The target was a DUF3859 domain-containing protein from Pseudomonadota.

Target sequence: MQPLQRFALEKHRGPYEQWPMRTRVIVDGVLHPTLAIPGYELLRQYQTDLGFVLITNYDCPFEEAVSITLVAPDLSRAISTGTVGAAYYTFWLDDVEWIDANHFRLTCEDAAGDWLVTLRARHIPVLSPAVFIKRRVAPPTQPAA

Starting binder sequence: GHRLSREEIFALFDRKIERVLRRYRRSGRSSSSSSSNTIEIPGFDLRNGKKYTIVVPVDPNFSDEELFQKMRRAVRAAFEERRRR

Predicted structure:
């Protein structure tokens, strides 16, 4: 995977309560005609062999969440979105650490443990999503050497 | 496994209020306030996906503690109101 600066999000106007849940994507300075993804702030963007990984949040201090969207390589659609969030928690993205071409670790401020995100080339909508997220509660005090 | 108690939820909110307050003081200016006497804090209710705004009355003469308590009260009131719906 390779970090990018290619994508941006269209700015919503008016009161926050009235903003739609999905935001149209700007690609290389040009508003894409149809592509929209969940979230209001684009935090990270990467090129992978499976498409583009866009990481967003909802730009709020209370019950903030982090969404990970895999976008098709031809920009035709969002293939899958996974979300890191829980009722009453605020998860502000801290770090993204790629483990290999299809896996990265995600951490949030003041949250115990991490999340393992898996990108799947072969997926079945709903049953086996292309963006799969597993919460890993606090790692062992001494991981095996 | 564990459901959060009301007290635990409020403790989570208090930690985030401290960060909001520090950002507000560091800027020296209100970021989204209209004309001086309020701060608007956006919120997102993950239970139902609905967005909301917490309006906090402010005074330039508030100490950090007074402002914290105003924010804390407003955040808790918004949570209680939304939970009843």
């Amino acid at each position: 995977m390779q970090p990018l600066q290619r994508f941006a999000l269209e700015k919503h106007r008016g009161p926050y309560e009235q903003w739609p849940m999905r935001t149209r994507v700007i690609v290389d300075g040009v508003l894409h005609p149809t592509l929209a993804i969940p979230g209001y702030e684009l935090l990270r963007q990467y090129q992978t062999d499976l498409g583009f990984v866009l990481i967003t949040n909802y730009d709020c201090p209370f019950e903030e969440a982090v969404s990970i969207t895999l976008v098709a390589p031809d920009l035709s659609r969002a293939i899958s979105t996974g979300t890191v969030g829980a009722a009453y928690y605020t998860f502000w993205l801290d770090d993204v650490e790629w483990i290999d071409a299809n896996h990265f670790r995600l951490t949030c401020e003041d949250a115990a443990g991490d999340w393992l995100v898996t990108l799947r080339a072969r997926h079945i909508p709903v049953l086996s999503p292309a963006v799969f997220i597993k919460r890993r509660v606090a790692p062992p005090t001494q991981p095996a050497a | 496994g564990h459901r959060l108690s009301r007290e635990e939820i409020f403790a989570l909110f208090d930690r985030k209020i401290e960060r909001v307050l520090r950002r507000y003081r560091r800027s020296g200016r209100s970021s989204s306030s209209s004309s001086s006497n309020t701060i608007e804090i956006p919120g997102f209710d993950l239970r139902n996906g609905k967005k909301y705004t917490i309006v906090v009355p402010v005074d330039p003469n508030f100490s950090d503690e007074e402002l914290f308590q105003k924010m804390r009260r407003a955040v808790r009131a918004a949570f209680e109101e939304r939970r009843r719906r």

Every structure and binding effect described here was computed, not measured.

## Step 1: F44I+R83A

Checked in silico, F44I+R83A looked like an upgrade and became the baseline. In the binder's first strand, Phe44 had rested on target Met21 and made a backbone hydrogen bond with target Phe62. Ile44 lay against target Tyr58 and Cys60 instead and extended the backbone bonding to Glu63, while binder Lys51 took over the Met21 contact. Isoleucine suits strands, which may have helped. Position 83, in the second helix, made no lasting target contact before or after, but neither mutation was tested alone.

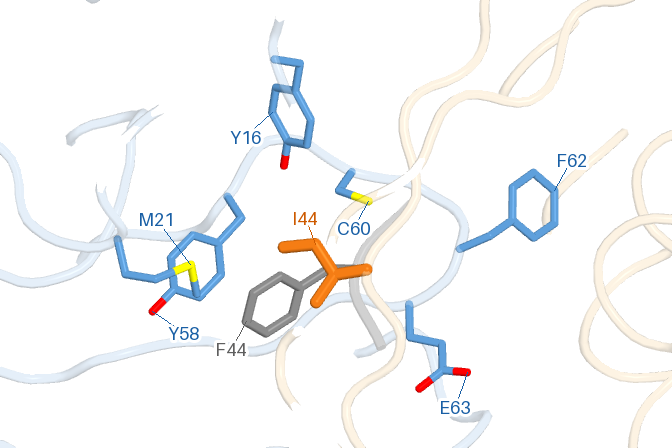
F44I, with the old side chain in gray, the new one in orange and target residues, including Met21, Tyr58 and Cys60, in blue. Each close-up shows one of several predicted models, with close polar atoms joined by dashes; some don't hold up in repeat predictions, and the text doesn't count them.

## Step 2: R19Y

R19Y left predicted affinity about as it was and was not kept. In the binder's first helix, tyrosine preserved the packing on target Trp92 but gave up arginine's salt bridge to Glu109. Binder Arg82 also lost its bridge to target Glu63, suggesting that neither charge pair was decisive.

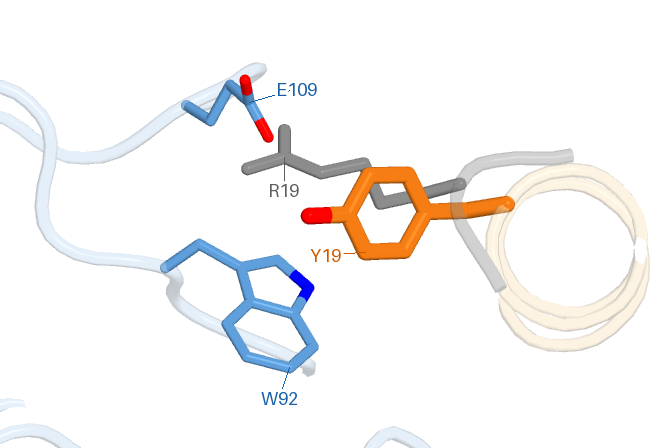
R19Y beside target Trp92 and Glu109.

## Step 3: F79L

All told, the F79L variant was predicted to bind much like the baseline, so Phe79 stayed. The smaller leucine, in the second helix, no longer reached target Tyr88. Binder Arg82 picked up that ring, perhaps making up for the loss.

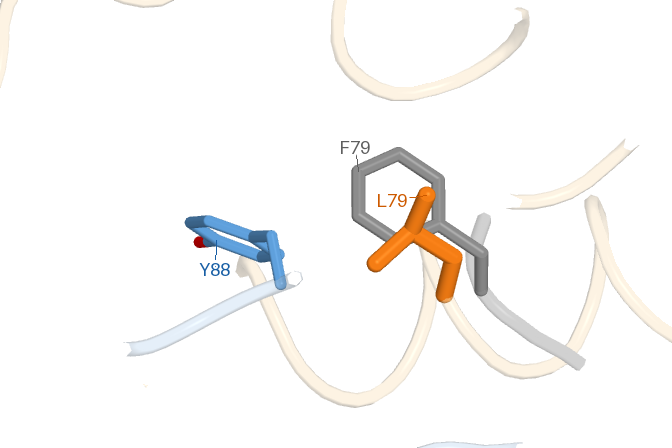
F79L beside target Tyr88.

## Step 4: K51P

Introduced into the second strand, K51P improved predicted binding and was carried forward. Lys51 had touched target Tyr16, Glu17 and Met21, with hydrogen bonds to Tyr40 and the backbone of Tyr16 and Trp19. Proline kept only the packing on Tyr16 and Glu17. Binder Ile44 gained target Met21, while binder Lys16 and Leu46 lost hydrogen bonds. These contacts do not explain the gain, though proline's ring may have stiffened the backbone in a useful shape.

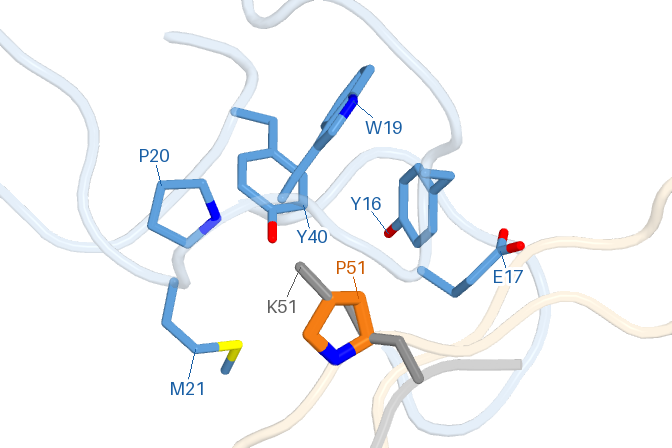
K51P among target Tyr16, Glu17, Trp19, Met21 and Tyr40.

## Step 5: G1Q

In silico, G1Q looked like a wash, and the baseline stood. At the binder's amino terminus, neither glycine nor glutamine held a lasting contact with the target.

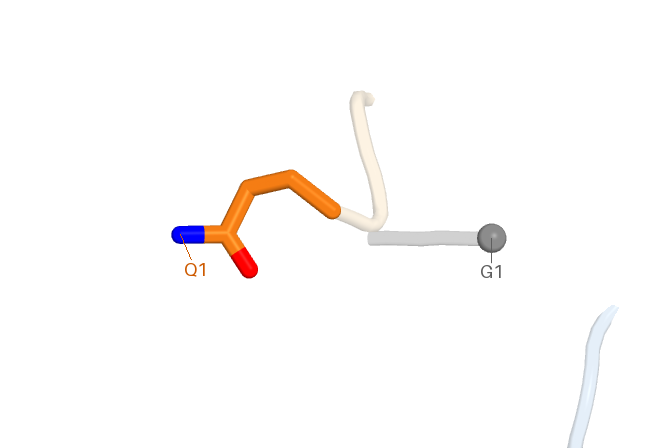
G1Q, with the old binder laid onto the new pose and no target residue close enough to draw.

## Step 6: G43E

G43E improved computed affinity and joined the baseline. Gly43, in the first strand, had only grazed the target. Glu43 lay against target Phe62 and hydrogen-bonded to the backbone of Phe62 and Glu63, while its own backbone bonded to Tyr16. A carboxylate can accept hydrogen bonds from a loop's exposed backbone amides, which may be why an acid fitted so near the acidic Glu63.

Elsewhere, binder Val20 gained target Phe62 and binder Leu46 regained target Glu63, although binder Leu12, Arg19 and Pro42 each lost some packing.

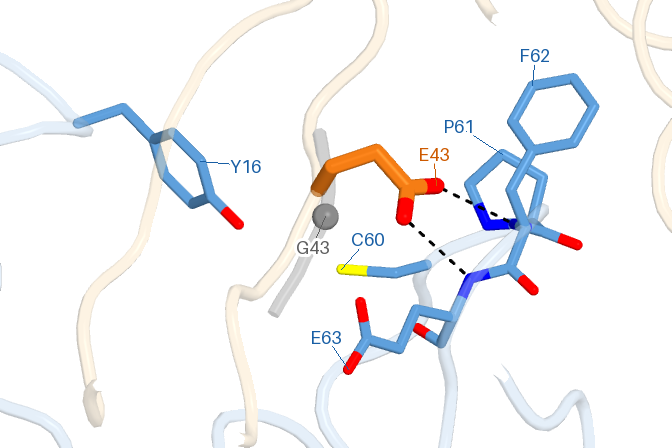
G43E with target Tyr16, Cys60, Pro61, Phe62 and Glu63.

## Step 7: I44V

Overall, the I44V variant was modelled to bind about as strongly as the baseline and was set aside. Valine, branched like isoleucine but a carbon shorter, met the same target residues, Met21, Tyr58 and Cys60. The extra carbon apparently mattered little.

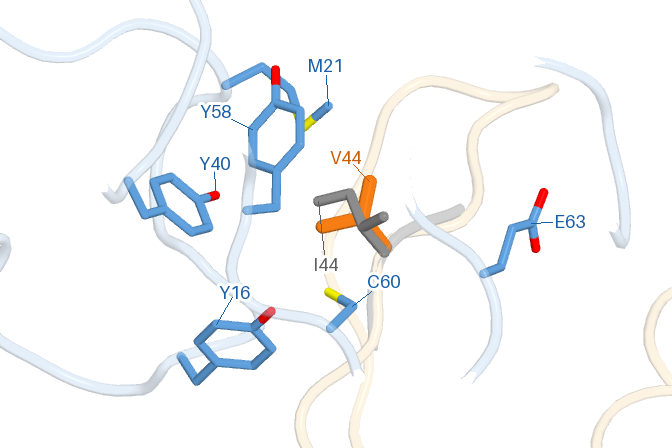
I44V near target Met21, Tyr58 and Cys60.

## Step 8: I9L+L12H

Placed in the first helix, I9L+L12H was neutral for predicted binding and was not adopted. Leu9 sat on target Tyr88 as isoleucine had. Where Leu12 had lacked a stable contact, His12 hydrogen-bonded to target Thr90 and touched Asp110, and binder Lys16 gained a salt bridge to target Glu109. The added contacts brought no evident net benefit.

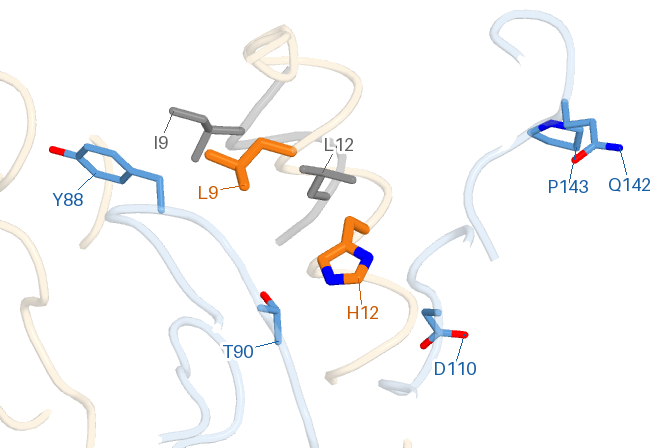
I9L+L12H with target Tyr88, Thr90 and Asp110.

## Step 9: P42I

Checked computationally, P42I made little difference, and Pro42 remained. Either side chain leaned on target Tyr16 from the first strand. Binder Leu12, Glu43 and Leu46 gained packing while binder Phe79 lost target Phe62, a reshuffle with no clear effect.

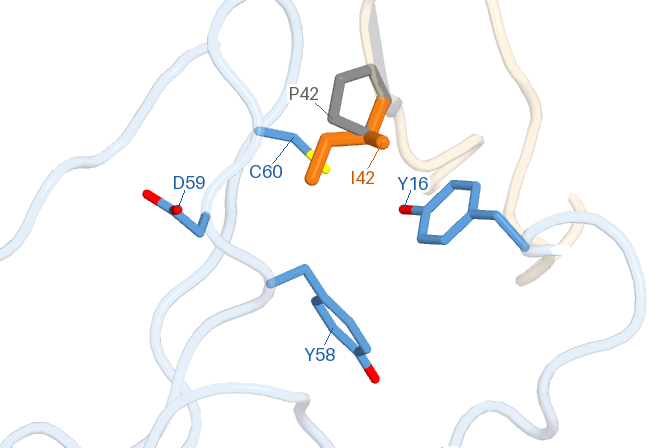
P42I near target Tyr16, Tyr58, Asp59 and Cys60.

## Step 10: I17W+E43K

I17W+E43K sharply weakened predicted affinity and was rejected. Binder Ile17, in the first helix, and Glu43 had both pressed on target Phe62, with Glu43 also bonding to that loop's backbone. The variant could not be placed reliably on the target, so its contacts were unknown. Tryptophan may have crowded Phe62, and lysine's charged side chain cannot accept hydrogen bonds as glutamate's does. Either or both could have been responsible.

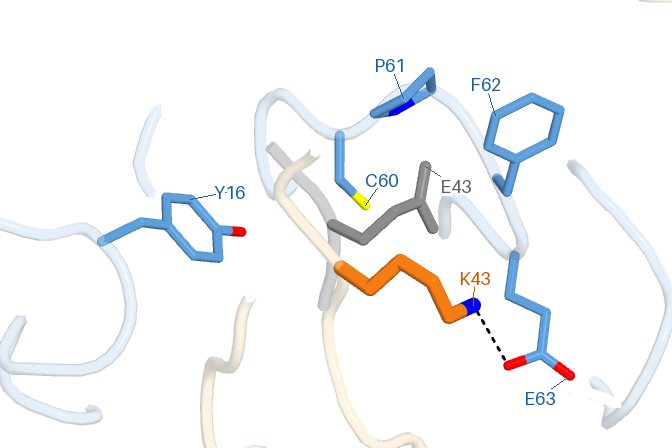
E43K with target Tyr16, Cys60, Pro61, Phe62 and Glu63.

## Step 11: R23N

On balance, the R23N variant was expected to bind no differently and was dropped. Arg23, in the first helix, had merely brushed target Asp59 and Trp92, so there was probably little to lose when asparagine failed to hold any contact.

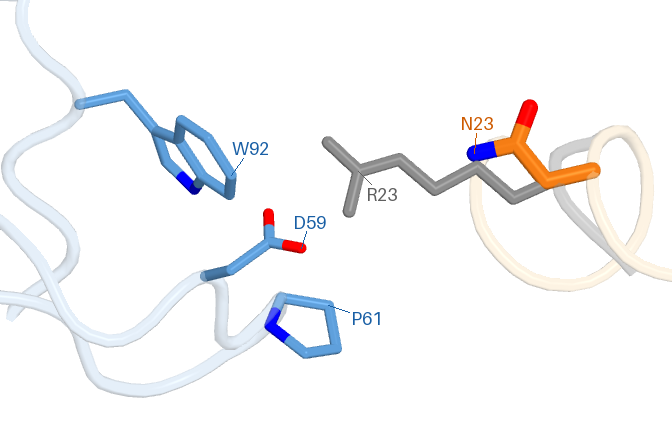
R23N near target Asp59, Pro61 and Trp92.

## Step 12: V75M

Introduced into the second helix, V75M was a neutral change for modelled binding, leaving Val75 in place. Both hydrophobic side chains reached target Phe62. Binder Leu4 and Leu12 gained packing on target Tyr88, possibly offset by losses that included the salt bridge from binder Lys16 to target Asp110.

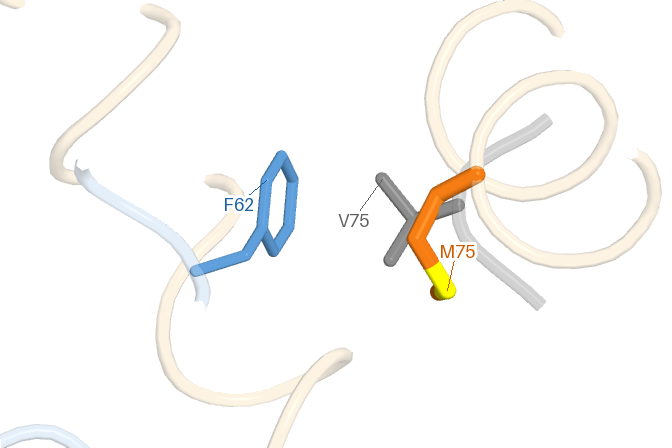
V75M beside target Phe62.

## Step 13: Y52N

In silico, Y52N looked like a large downgrade and was discarded. This second-strand position only skimmed target Tyr16 and Glu17 with either side chain. The losses appeared at binder Glu43, which gave up its hydrogen bonds to target Tyr16 and Phe62 and its packing on Phe62, and sat near the like charge of Glu63. Tyr52 may therefore have supported the binder's own strands, holding Glu43 in position. A residue can matter greatly while hardly meeting the target.

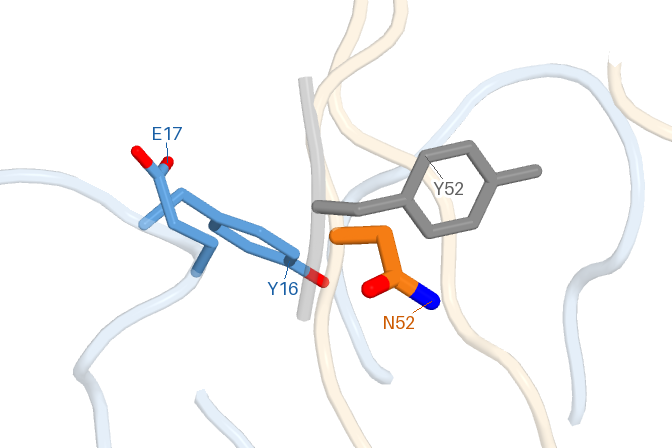
Y52N near target Tyr16 and Glu17.

## Step 14: L12N

L12N raised predicted affinity and entered the baseline. Leu12 had no persistent partner on the target, whereas asparagine's small polar amide hydrogen-bonded to target Thr90. That bond is unlikely to be the whole explanation, since His12 also made one in step 8 without a gain. Asparagine may have fitted better, or the accompanying I9L may have masked a benefit from histidine.

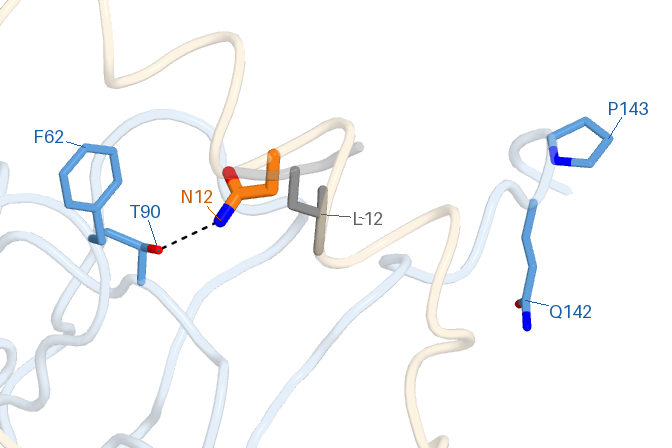
L12N with target Phe62, Thr90, Gln142 and Pro143.

## Step 15: T53I+D59S

All told, the T53I+D59S variant was predicted to bind about equally well and was not retained. In the second strand, Ile53 kept the backbone hydrogen bond to target Glu17 but exchanged threonine's side-chain bond for packing on Tyr16 and Glu17, perhaps an even trade. Binder position 59, in a loop, had no regular target contact in either form.

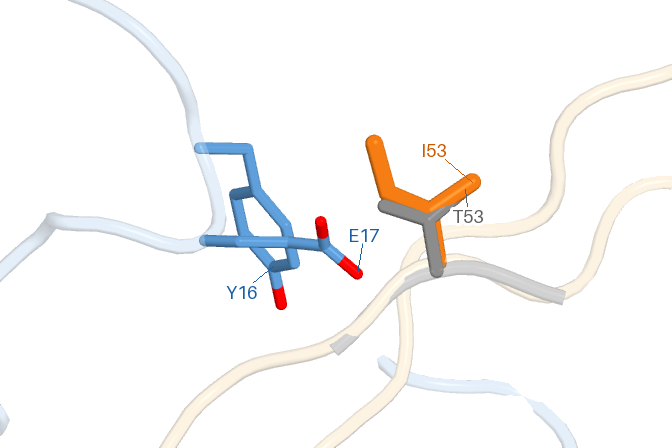
T53I beside target Tyr16 and Glu17.

## Step 16: H2L+S34G

Made in the binder's loops, H2L+S34G was neutral for computed binding, and the baseline held. Position 2 bonded to target Tyr89 through its backbone, which leucine could do as well as histidine. Neither Ser34 nor Gly34 engaged the target consistently.

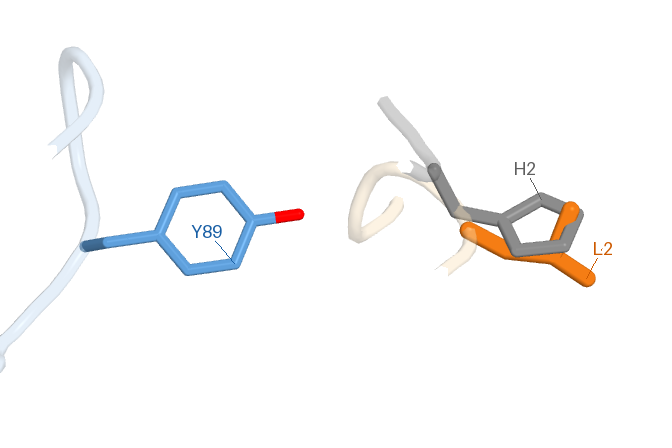
H2L beside target Tyr89.

## Step 17: G1Q+K16Q+R23A

Checked in silico, G1Q+K16Q+R23A looked like an upgrade, and all three mutations were kept. In the first helix, Lys16 had lain against target Phe62 and Thr90 and formed a salt bridge with Asp110. Gln16 lost the bridge but kept the packing, added target Pro61 and hydrogen-bonded to Trp92. Gln1 only grazed target Gly85, and position 23 still had no stable contact. Target Tyr89 lost its bond to binder His2 but gained contacts with binder Asn12 and Arg15.

A neutral amide may have suited this largely aromatic patch better than a charge. Still, although G1Q alone had been neutral earlier, K16Q was never isolated, so the gain belongs to the combination.

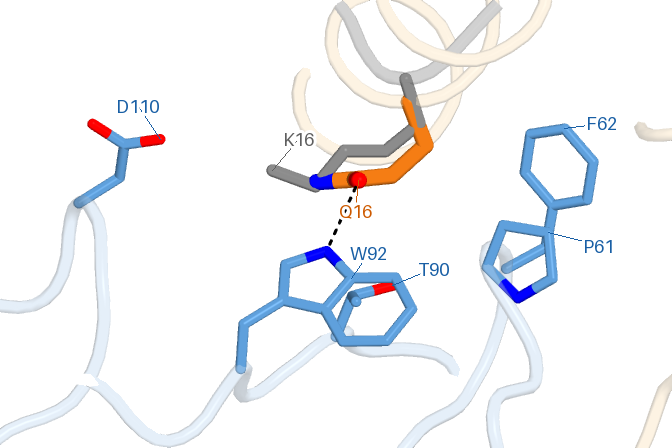
K16Q among target Pro61, Phe62, Thr90, Trp92 and Asp110.

## Step 18: I17P+I44V+D45S

I17P+I44V+D45S greatly reduced predicted affinity and was rejected. Binder Ile17 had rested on target Phe62, and Ile44 on target Met21, Tyr58 and Cys60, while Asp45 in the first strand had scarcely reached target Glu63. No dependable bound arrangement emerged for the variant. Proline lacks the backbone amide hydrogen that a helix needs, making I17P a plausible cause, especially as I44V had been tolerated. A role for D45S could not be excluded.

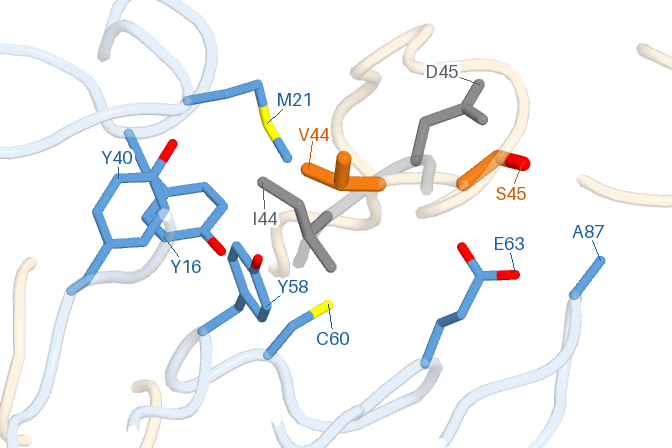
I44V+D45S near target Met21, Tyr58, Cys60, Glu63 and Ala87.

## Step 19: I44V

Taken alone on this baseline, I44V was predicted to bind no differently, so Ile44 stayed. Valine again preserved the packing on target Met21, Tyr58 and Cys60, indicating that it had not by itself caused the loss in step 18.

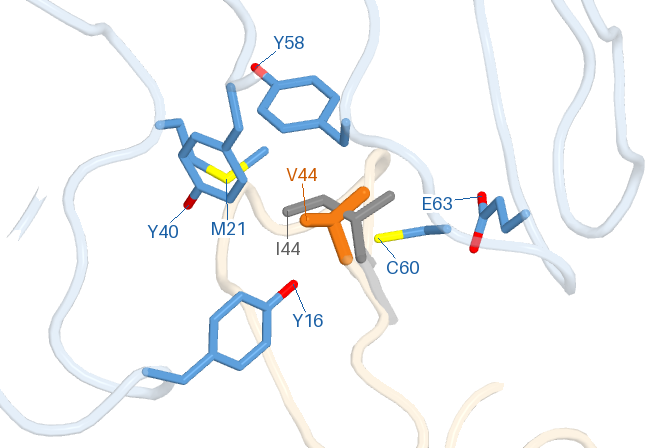
I44V with target Met21, Tyr58 and Cys60.

## The final design

The best design came from step 17 and carried G1Q+L12N+K16Q+R23A+G43E+F44I+K51P+R83A. Its predicted binding was far better than that of the starting binder.

Final binder sequence: QHRLSREEIFANFDRQIERVLRAYRRSGRSSSSSSSNTIEIPEIDLRNGKPYTIVVPVDPNFSDEELFQKMRRAVRAAFEERARR

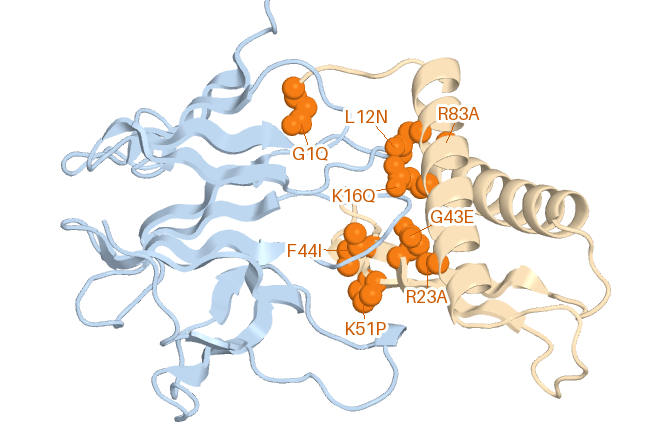
The whole final complex, with the target in pale blue, the binder in pale orange and side chains that differ from the start as orange spheres.

## What this target wants

The predictions favored a hydrophobic cradle around target Phe62 and neighboring Pro61, built from binder Phe13, Ile17, Val20, Ile41 and Val75. Beside it, they favored glutamate at binder position 43, bonding to that target loop's backbone, and a branched hydrophobe, isoleucine or valine, at 44 against target Met21, Tyr58 and Cys60. Proline was preferred to lysine at binder position 51, facing target Tyr16 and Glu17.

Along the binder's first helix, the best models placed neutral amides near target Thr90 and Trp92: Asn12 and, with less direct support, Gln16. Target Tyr88 was covered by binder Ile9, Phe13 and Phe79, though leucine was tolerated at 9 and 79. The salt bridges to target Glu109 and Asp110 appeared dispensable.

The predictions argued against replacing binder Tyr52 with a small polar residue such as asparagine. They also warned, from combined mutations only, against tryptophan or proline at binder position 17 and lysine at 43, both sites that met target Phe62.